The target is a bacterial ubiquitin Mut7-C domain-containing protein: MRVQVRLHASLRKYLPPDALDDTVVVELKPGATVADAIAALRIPPNHAKIAVVDGKQSDLEAPLEEGQQLSLFPPLAGGC

The starting binder is an antibody Fv: VH: EVQLVESGGGLIQPGGSLRLSCVVSGFTISKYEMSWIRQAPGKGLEWVSVIFTDGYTFYADSVKGRFTISRDSSQNTLYLQMNSLRAEDTAVYYCARDGDGIDAWGQGTLVTVSS VL: DIQMTQSPSPLSASVGDRVTITCQASQDIDIDVNWYQQKPGKAPKLLIHDDNKLHAGVPSRFSGSGSGTDFTFTISSLQPEDIATYYCQQDLGIPFTFGGGTKVEIK

In silico complex, binder last:
């Protein structure tokens, strides 16, 4: 399945050099999660903690579906 | 030529409201992450808020619930609505474009919150 | 919040000196540090992003290095026009916090 991923802030350094509008299409296995998309882009797990899927905030363990739009943001620093 | 021009600063009493504007030129505002950064007189820089390219917004805890960042892409303008102003909000407010780091800054607009 | 601790502040040096400013993050921020220059009465300007990448048009006497929690900003040969306050900033985590600044003066 294919998911469009938009990267924000410091996460943009993980984009391929030819990405348009800070967006890359990621090929994933059916049933793959937000975390699987993060790993597929080789983003360290602690660098992308906030996910928005089709305009709604989502868990990193949430499954993705064909053609969805995923926006990734850096973590909220603090807490603990 | 990239330019950011802030306006709307001034003297206001505590509890008052101001709206800051930042007109940008030389780039399309909706293609960049845009931020407000402030500097109290004689003090360091403090990040205030960001609006990301998809419209998602974040705020510093000190302003959350009181300040609202927004943009109007047809006017190429960034806004900061500031409500319930406090003395500690006194600062020069900079409009900022966030590329790889903050690569463009306005000259700032002074907000003074005083009785 | 990720705290950014800058030192020294202030800093006095002579023209031609090598100037070193350090920034320590309260947690690992990888290479996600930016450096800014602010002259009196002016807006800041970006010098270095992503630890060690010079912004376009920035003179090569400016450099950055480090990773993790300890970062260094260097002016290889101080010029009179380099009198300014310098800030580090992390952009790994929201809020994107700045260091307290280092004022560089000519003695």
């Amino acid at each position: 399945m294919r998911v469009q991923v938009r990267l924000h802030a410091s996460l943009r350094k993980y984009l391929p050099p030819d990405a348009l509008d800070d967006t890359v299409v990621v090929e994933l296995k059916p049933g793959a999660t937000v975390a699987d998309a993060i790993a597929a882009l080789r983003i360290p797990p602690n660098h992308a903690k906030i996910a928005v899927v089709d305009g709604k905030q989502s868990d990193l363990e949430a499954p993705l579906e064909e053609g969805q739009q995923l926006s990734l943001f850096p973590p909220l620093a603090g807490g603990c | 030529e990239v330019q950011l021009v802030e306006s709307g600063g001034g003297l206001i009493q505590p509890g008052g409201s101001l709206r800051l504007s930042c007109v940008v030129s030389g780039f399309t505002i909706s293609k960049y992450e845009m931020s407000w950064i402030r500097q109290a007189p004689g003090k360091g820089l403090e990040w205030v808020s960001v609006i990301f390219t998809d419209g998602y917004t974040f705020y510093a805890d000190s302003v959350k619930g009181r300040f609202t960042i927004s943009r109007d892409s047809s006017q190429n303008t960034l806004y900061l609505q500031m409500n319930s102003l406090r003395a500690e909000d006194t600062a020069v407010y900079y409009c900022a474009r966030d590329g790889d780091g903050i690569d463009a800054w306005g000259q700032g607009t002074l907000v003074t919150v005083s009785s | 919040d990720i705290q950014m601790t800058q030192s020294p502040s202030p800093l006095s040096a002579s023209v031609g000196d090598r100037v070193t400013i350090t920034c320590q993050a309260s947690q690992d921020i990888d290479i996600d540090v930016n450096w800014y220059q602010q002259k009196p009465g002016k807006a800041p300007k970006l010098l270095i992003h992503d630890d060690n990448k010079l912004h376009a048009g920035v003179p090569s006497r400016f450099s950055g290095s480090g990773s993790g929690t300890d970062f260094t900003f260097t002016i290889s040969s101080l010029q009179p026009e380099d009198i300014a306050t310098y800030y580090c900033q992390q952009d790994l985590g929201i809020p994107f916090t700045f260091g307290g600044g280092t004022k560089v003066e000519i003695k």

The site combines a basic helical stretch (R12, K13), neighbouring polar residues (R6, H8, S10, H47), a hydrophobic patch (I50, V52, F73) and the loop from P74 to A77. Antibody residues are marked VH or VL and numbered sequentially along each chain; unmarked residues are the target's. All structures and binding effects here are computed estimates that only experiments could confirm.

Should VL D91L be a priority when choosing binders to make? Not particularly; predicted binding is about unchanged. This CDR-L3 residue hydrogen-bonds to S10 through its backbone, which leucine does just as aspartate did. A few contacts elsewhere slip, and the starting design remains the current lead.

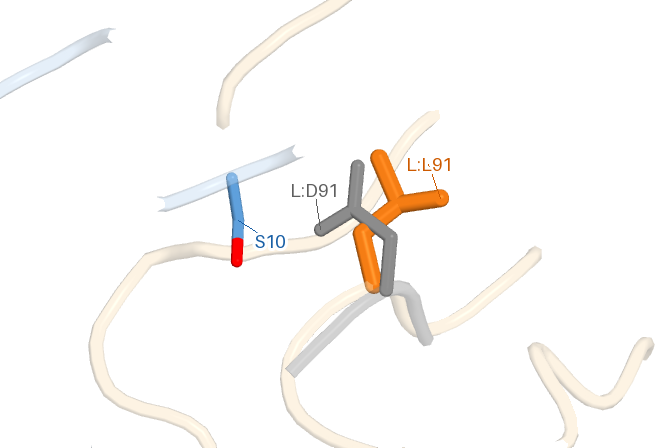
VL D91L beside S10, with the old side chain gray, the new one orange and target residues blue. Dashes in these pictures mark polar contacts in a single prediction; only those that persist from model to model count as bonds in the text.

Is VL G93A affinity-enhancing, affinity-reducing or neutral? Enhancing, by prediction. Glycine in CDR-L3 only grazes the target loop, whereas alanine rests against P75 and A77. Its methyl group probably fills a small gap, outweighing the loss of A77 contacts from VL D1 and VL I2. This design becomes the current lead.

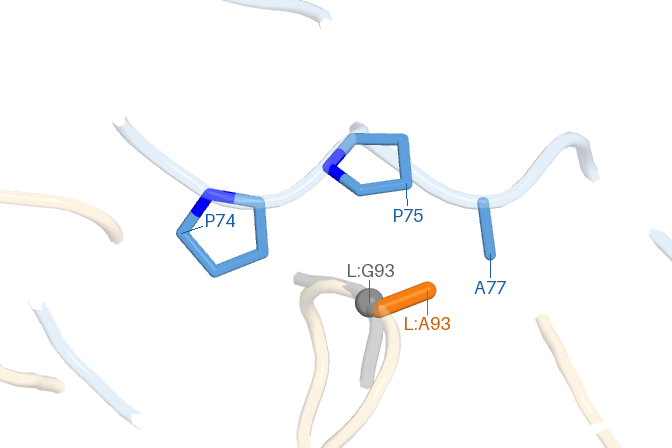
VL G93A with P74, P75 and A77.

Will a design with VH G99S, VL D50E and VL L92H bind worse? Yes, it is expected to bind far worse. In the current lead, the VH G99 backbone bonds to R12, VL D50 skims K13 and VL L92 leans on H47. The variant cannot be placed reliably on the target, so contacts offer no explanation, and the swaps are dropped.

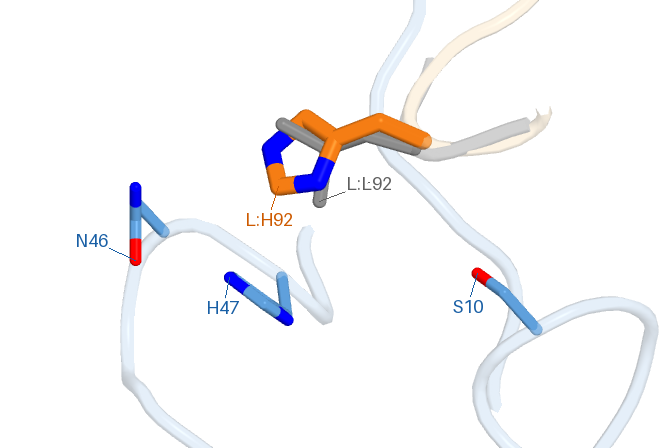
VL L92H, overlaid on the earlier design's pose, near S10, N46 and H47.

Do VH T53S, VH Y56M and VL N52D compromise binding? No, they strengthen it in the model. In CDR-H2, serine makes a hydrogen bond to R6 that threonine misses in the current lead. Flexible methionine keeps tyrosine's hold on V52 and F73, though not its bond to the G55 backbone. VL 52 stays clear of the target, and VH D98 loses its salt bridge to R12. The credit cannot be divided, and all three swaps carry forward.

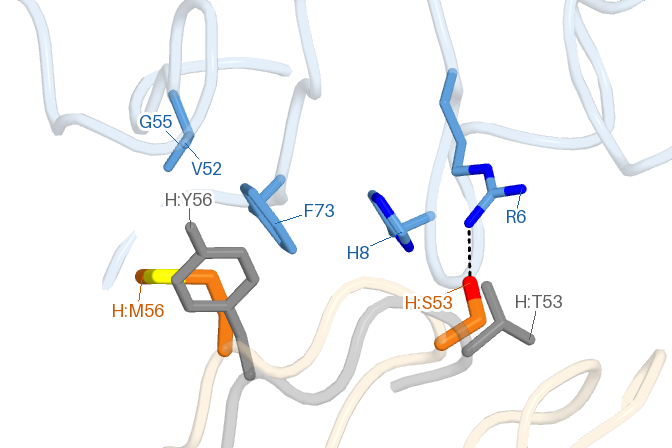
VH Y56M and VH T53S among R6, H8, V52, G55 and F73.

Will VH E33D, VH D100K and VL L92H let the binder engage more strongly? Yes, the prediction is stronger binding. The shorter acid in CDR-H1 keeps the R12 salt bridge and trades a bond to the A9 backbone for hydrogen bonding and packing with H8. Lysine in CDR-H3 lies against R12, which aspartate hardly reached, perhaps using its long hydrocarbon stem. Histidine takes over leucine's contact with H47, and VH M56 now reaches I50. This design is now the current lead.

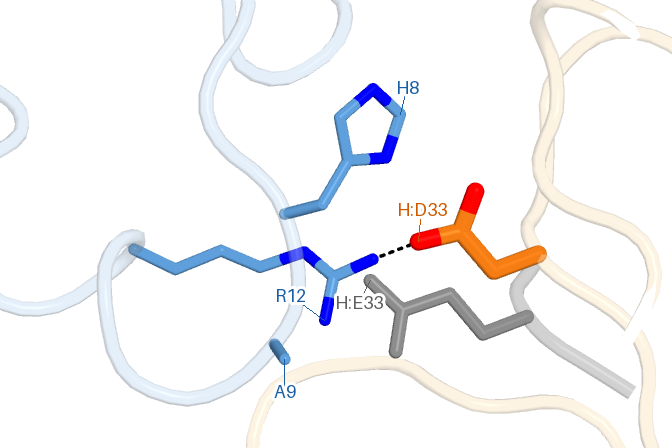
VH E33D with H8, A9 and R12.

What happens when the binder carries VH M56Y, VH K100P and VL D30N? Predicted binding deteriorates sharply. Tyrosine regains the G55 bond but misses I50, and proline largely lets go of R12. In CDR-L1, neutral asparagine gives up aspartate's K13 salt bridge and H47 contact. Any of these losses could matter, and the current lead stays.

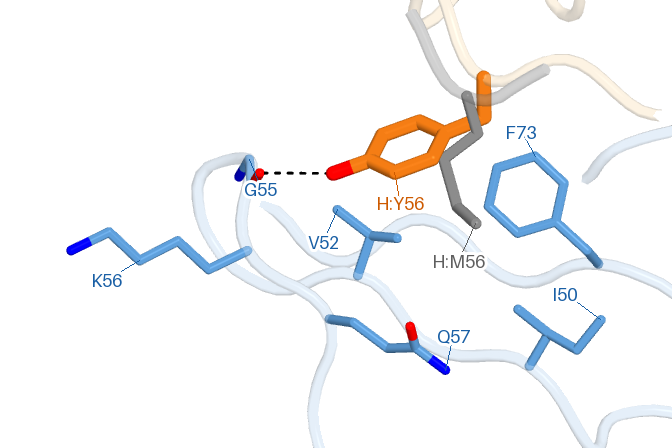
VH M56Y near I50, V52, G55 and F73.

Should VH S53T, VH M56Y and VH K100D move up the list to make? No; computed binding falls steeply. These reversions undo the serine bond to R6, the methionine contact with I50 and the lysine contact with R12. That suggests at least one of those earlier swaps is valuable, so the current lead keeps them.

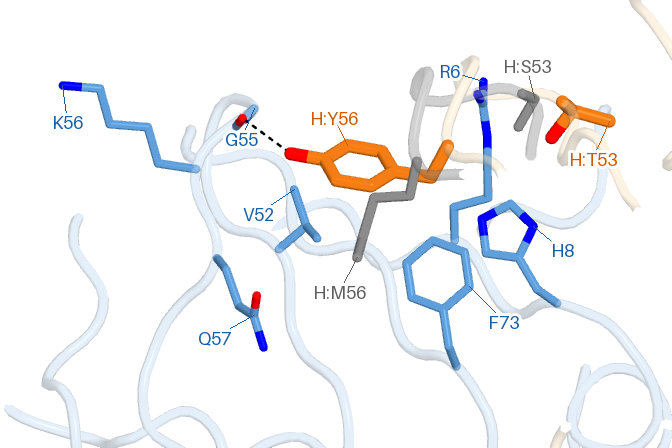
VH M56Y and VH S53T with R6, H8, V52 and F73.

How would you classify VH K31T, VH S53Q and VL A93W together? As strongly affinity-reducing in the model. Threonine in CDR-H1 loses the backbone bond to R6, although glutamine still bonds to that residue and tryptophan still meets P75 and A77. Contacts with H8, I50 and R12 fade elsewhere, hinting that the bulkier residues shift the fit. None is kept.

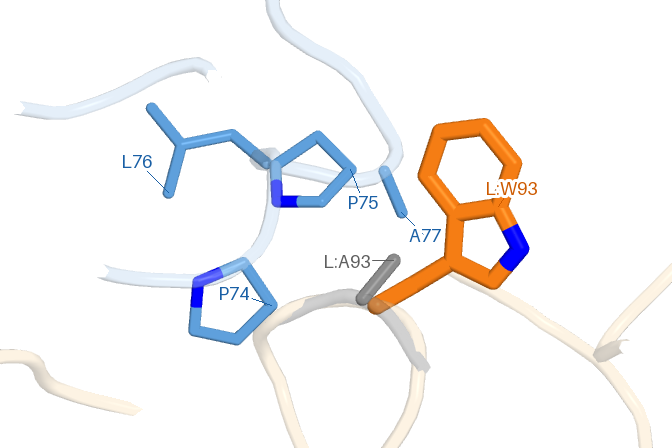
VL A93W beside P74, P75, L76 and A77.

Is a design with VH G99S, VH G101A and VL D50E going to bind worse? No, it is predicted to bind about equally. Serine preserves the backbone bond to R12, alanine comes just within reach of it, and glutamate in CDR-L2 settles against K13, while some other contacts lapse. The current lead stays. All the swaps from the earlier design that could not be placed are tolerated here, so their effect seems to depend on context.

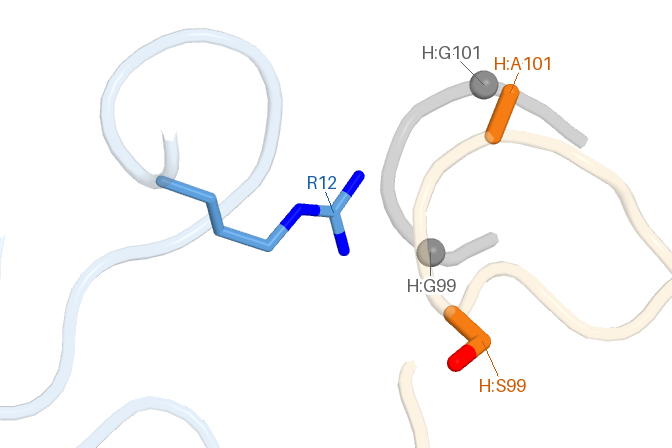
VH G99S and VH G101A next to R12.

Do VH D33L, VL I31V and VL D91A compromise binding? Yes, severely, the model predicts. Leucine touches A9 but cannot replace aspartate's salt bridge to R12 or hydrogen bond to H8. The shorter valine withdraws from K13, and alanine keeps the backbone bond to S10 with less packing. Losing the acid at VH 33 is a plausible cause, though not an isolated one. The design is set aside.

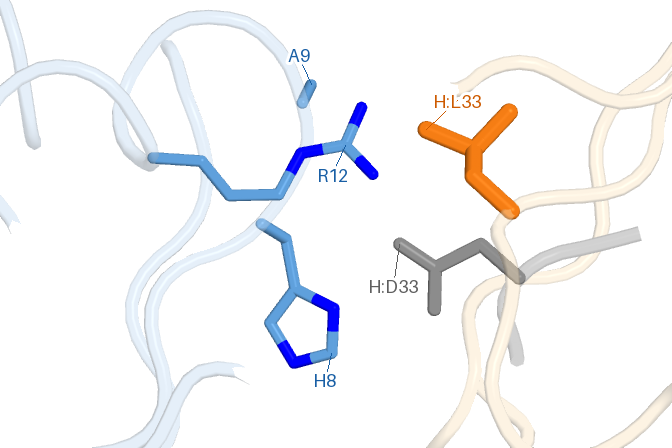
VH D33L with H8, A9 and R12.

Will VH F52M, VL D32H and VL I94Y give a firmer grip? No, a far weaker one is expected. In the current lead, VH F52 sits against H8 and F73, VL D32 pairs with K13, and VL I94 touches L76 while bonding backbone to backbone with P75 and A77. No dependable structure emerges for the variant, so the cause stays open and the swaps are discarded.

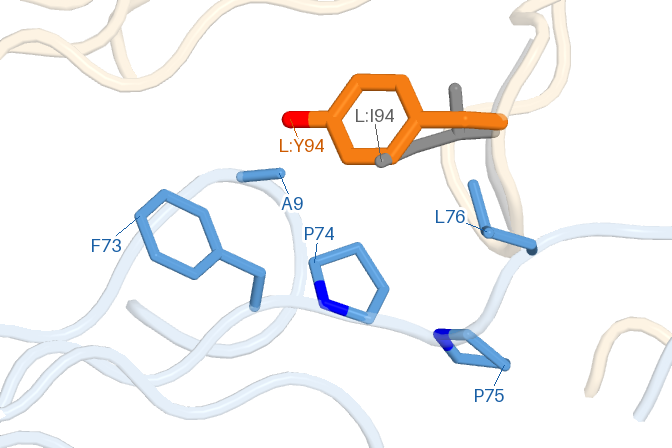
VL I94Y near A9, F73, P74, P75 and L76.

What becomes of binding with VH S53G, VH F58Y and VL I94M? It drops heavily in the prediction. Glycine has no hydroxyl to offer R6. Tyrosine in CDR-H2 still covers I50 and L76, and methionine retains isoleucine's loop contacts, but VH M56 leaves I50 and VH K100 leaves R12. These changes only partly explain so large a fall, and the current lead holds.

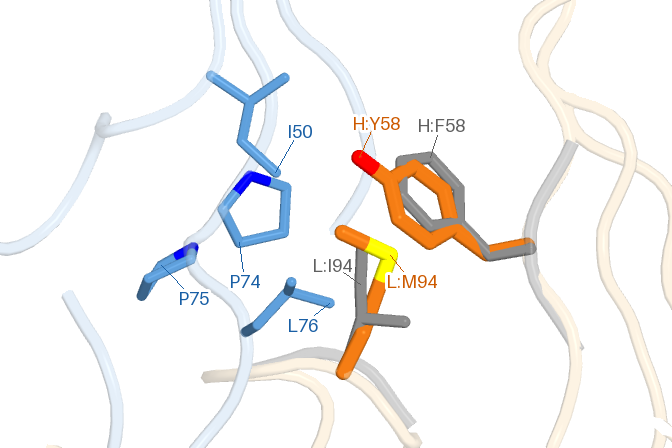
VL I94M and VH F58Y with I50, P74, P75 and L76.

Do VH F52V, VH K100R and VL D30N deserve priority? No; modelled binding is much weaker. Valine reaches F73 but lacks the ring that met H8, and asparagine again forfeits the K13 salt bridge and H47 contact. Arginine stays against R12 and adds a bond to its backbone, making it the least obvious suspect. Nothing carries forward.

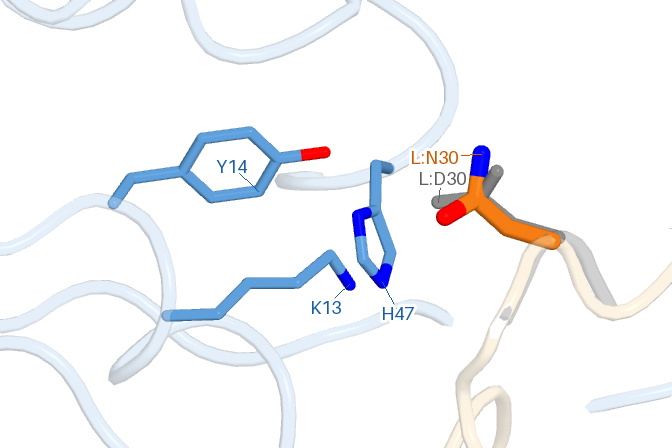
VL D30N near K13, Y14 and H47.

Which category fits VH D33S, VL D30L and VL I31L? Affinity-reducing, as computed, though less drastically. Serine loses R12 and only brushes H8. Leucine at VL 30 keeps H47 but cannot pair with K13, and leucine at VL 31 leaves the target. Removing acids that face a basic helix probably contributes, and the current lead is unchanged.

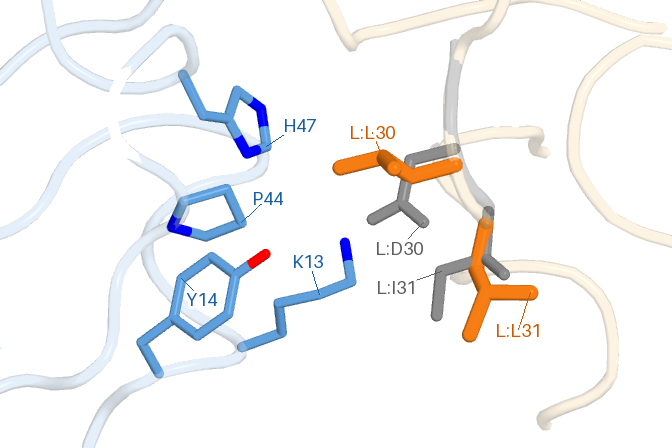
VL D30L and VL I31L with K13, Y14, P44 and H47.

Will the design carrying VH F52T, VH D98N and VL D32N bind worse? Yes, far worse by prediction. Threonine keeps F73 but loses H8, and nearby VH S53 releases R6. Asparagine at VH 98 preserves the backbone bond to R12, while at VL 32 it reduces the K13 salt bridge to a hydrogen bond. The missing ring and charges may all play a part, and the design is passed over.

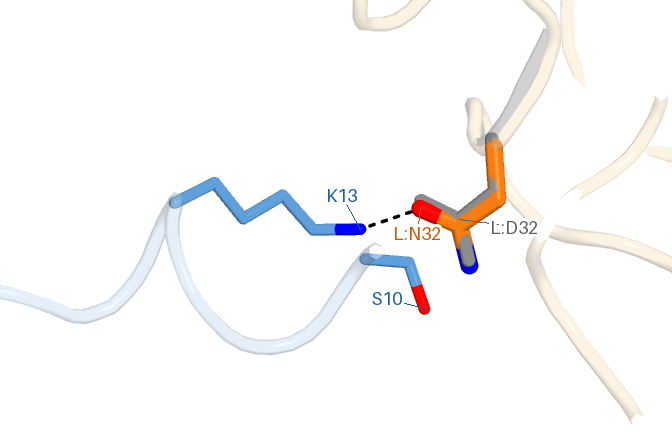
VL D32N beside S10 and K13.

Do VH G99Q, VL D91Q and VL H92W compromise binding? No, predicted binding is essentially intact. Glutamine at VH 99 loses the bond to R12, while at VL 91 it keeps the backbone bond to S10. Tryptophan spreads across N46 and H47 and bonds to H47 through its backbone. Gains and losses seem to cancel, so the current lead stands.

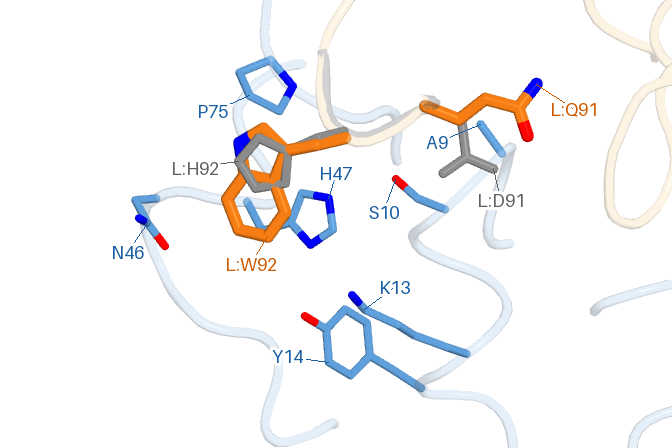
VL H92W and VL D91Q with S10, K13, N46 and H47.

The best design overall carries VH E33D, VH T53S, VH Y56M, VH D100K, VL N52D, VL L92H and VL G93A. Its interface is modelled with confidence, and it is predicted to bind far better than the start: VH: EVQLVESGGGLIQPGGSLRLSCVVSGFTISKYDMSWIRQAPGKGLEWVSVIFSDGMTFYADSVKGRFTISRDSSQNTLYLQMNSLRAEDTAVYYCARDGKGIDAWGQGTLVTVSS VL: DIQMTQSPSPLSASVGDRVTITCQASQDIDIDVNWYQQKPGKAPKLLIHDDDKLHAGVPSRFSGSGSGTDFTFTISSLQPEDIATYYCQQDHAIPFTFGGGTKVEIK

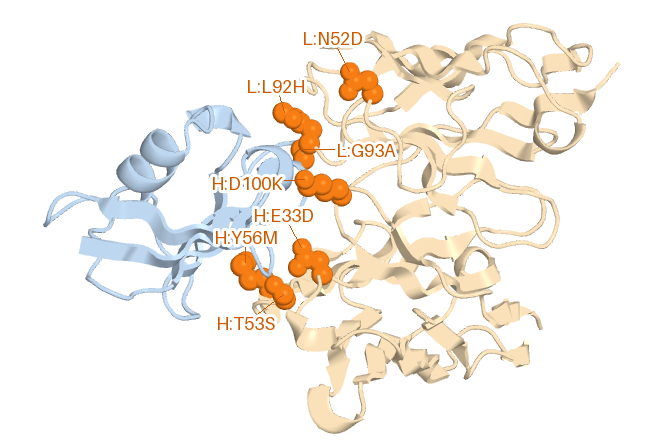
The final complex, with the target pale blue, the binder pale orange and changed side chains as orange spheres.

What does this target want? The predictions favor acids facing its basic helix: VH D33 for R12 and neighbouring H8, and VL D30 and VL D32 for K13. They favor an aromatic ring at VH 52 against H8 and F73, with VH M56 and VH F58 covering the hydrophobic patch. Serine at VH 53 suits R6, and a long side chain at VH 100 can lie along R12. In CDR-L3, small VL A93 and the backbone of VL I94 hold the loop from P75 to A77, while VL 91 looks tolerant, probably because its hydrogen bond uses the backbone.

The predictions argue against neutralising those acids, shrinking VH F52, or removing the contacts made by VH S53, VH M56 and VH K100. Most of this evidence comes from combined swaps, and VL G93A is the only predicted gain shown on its own.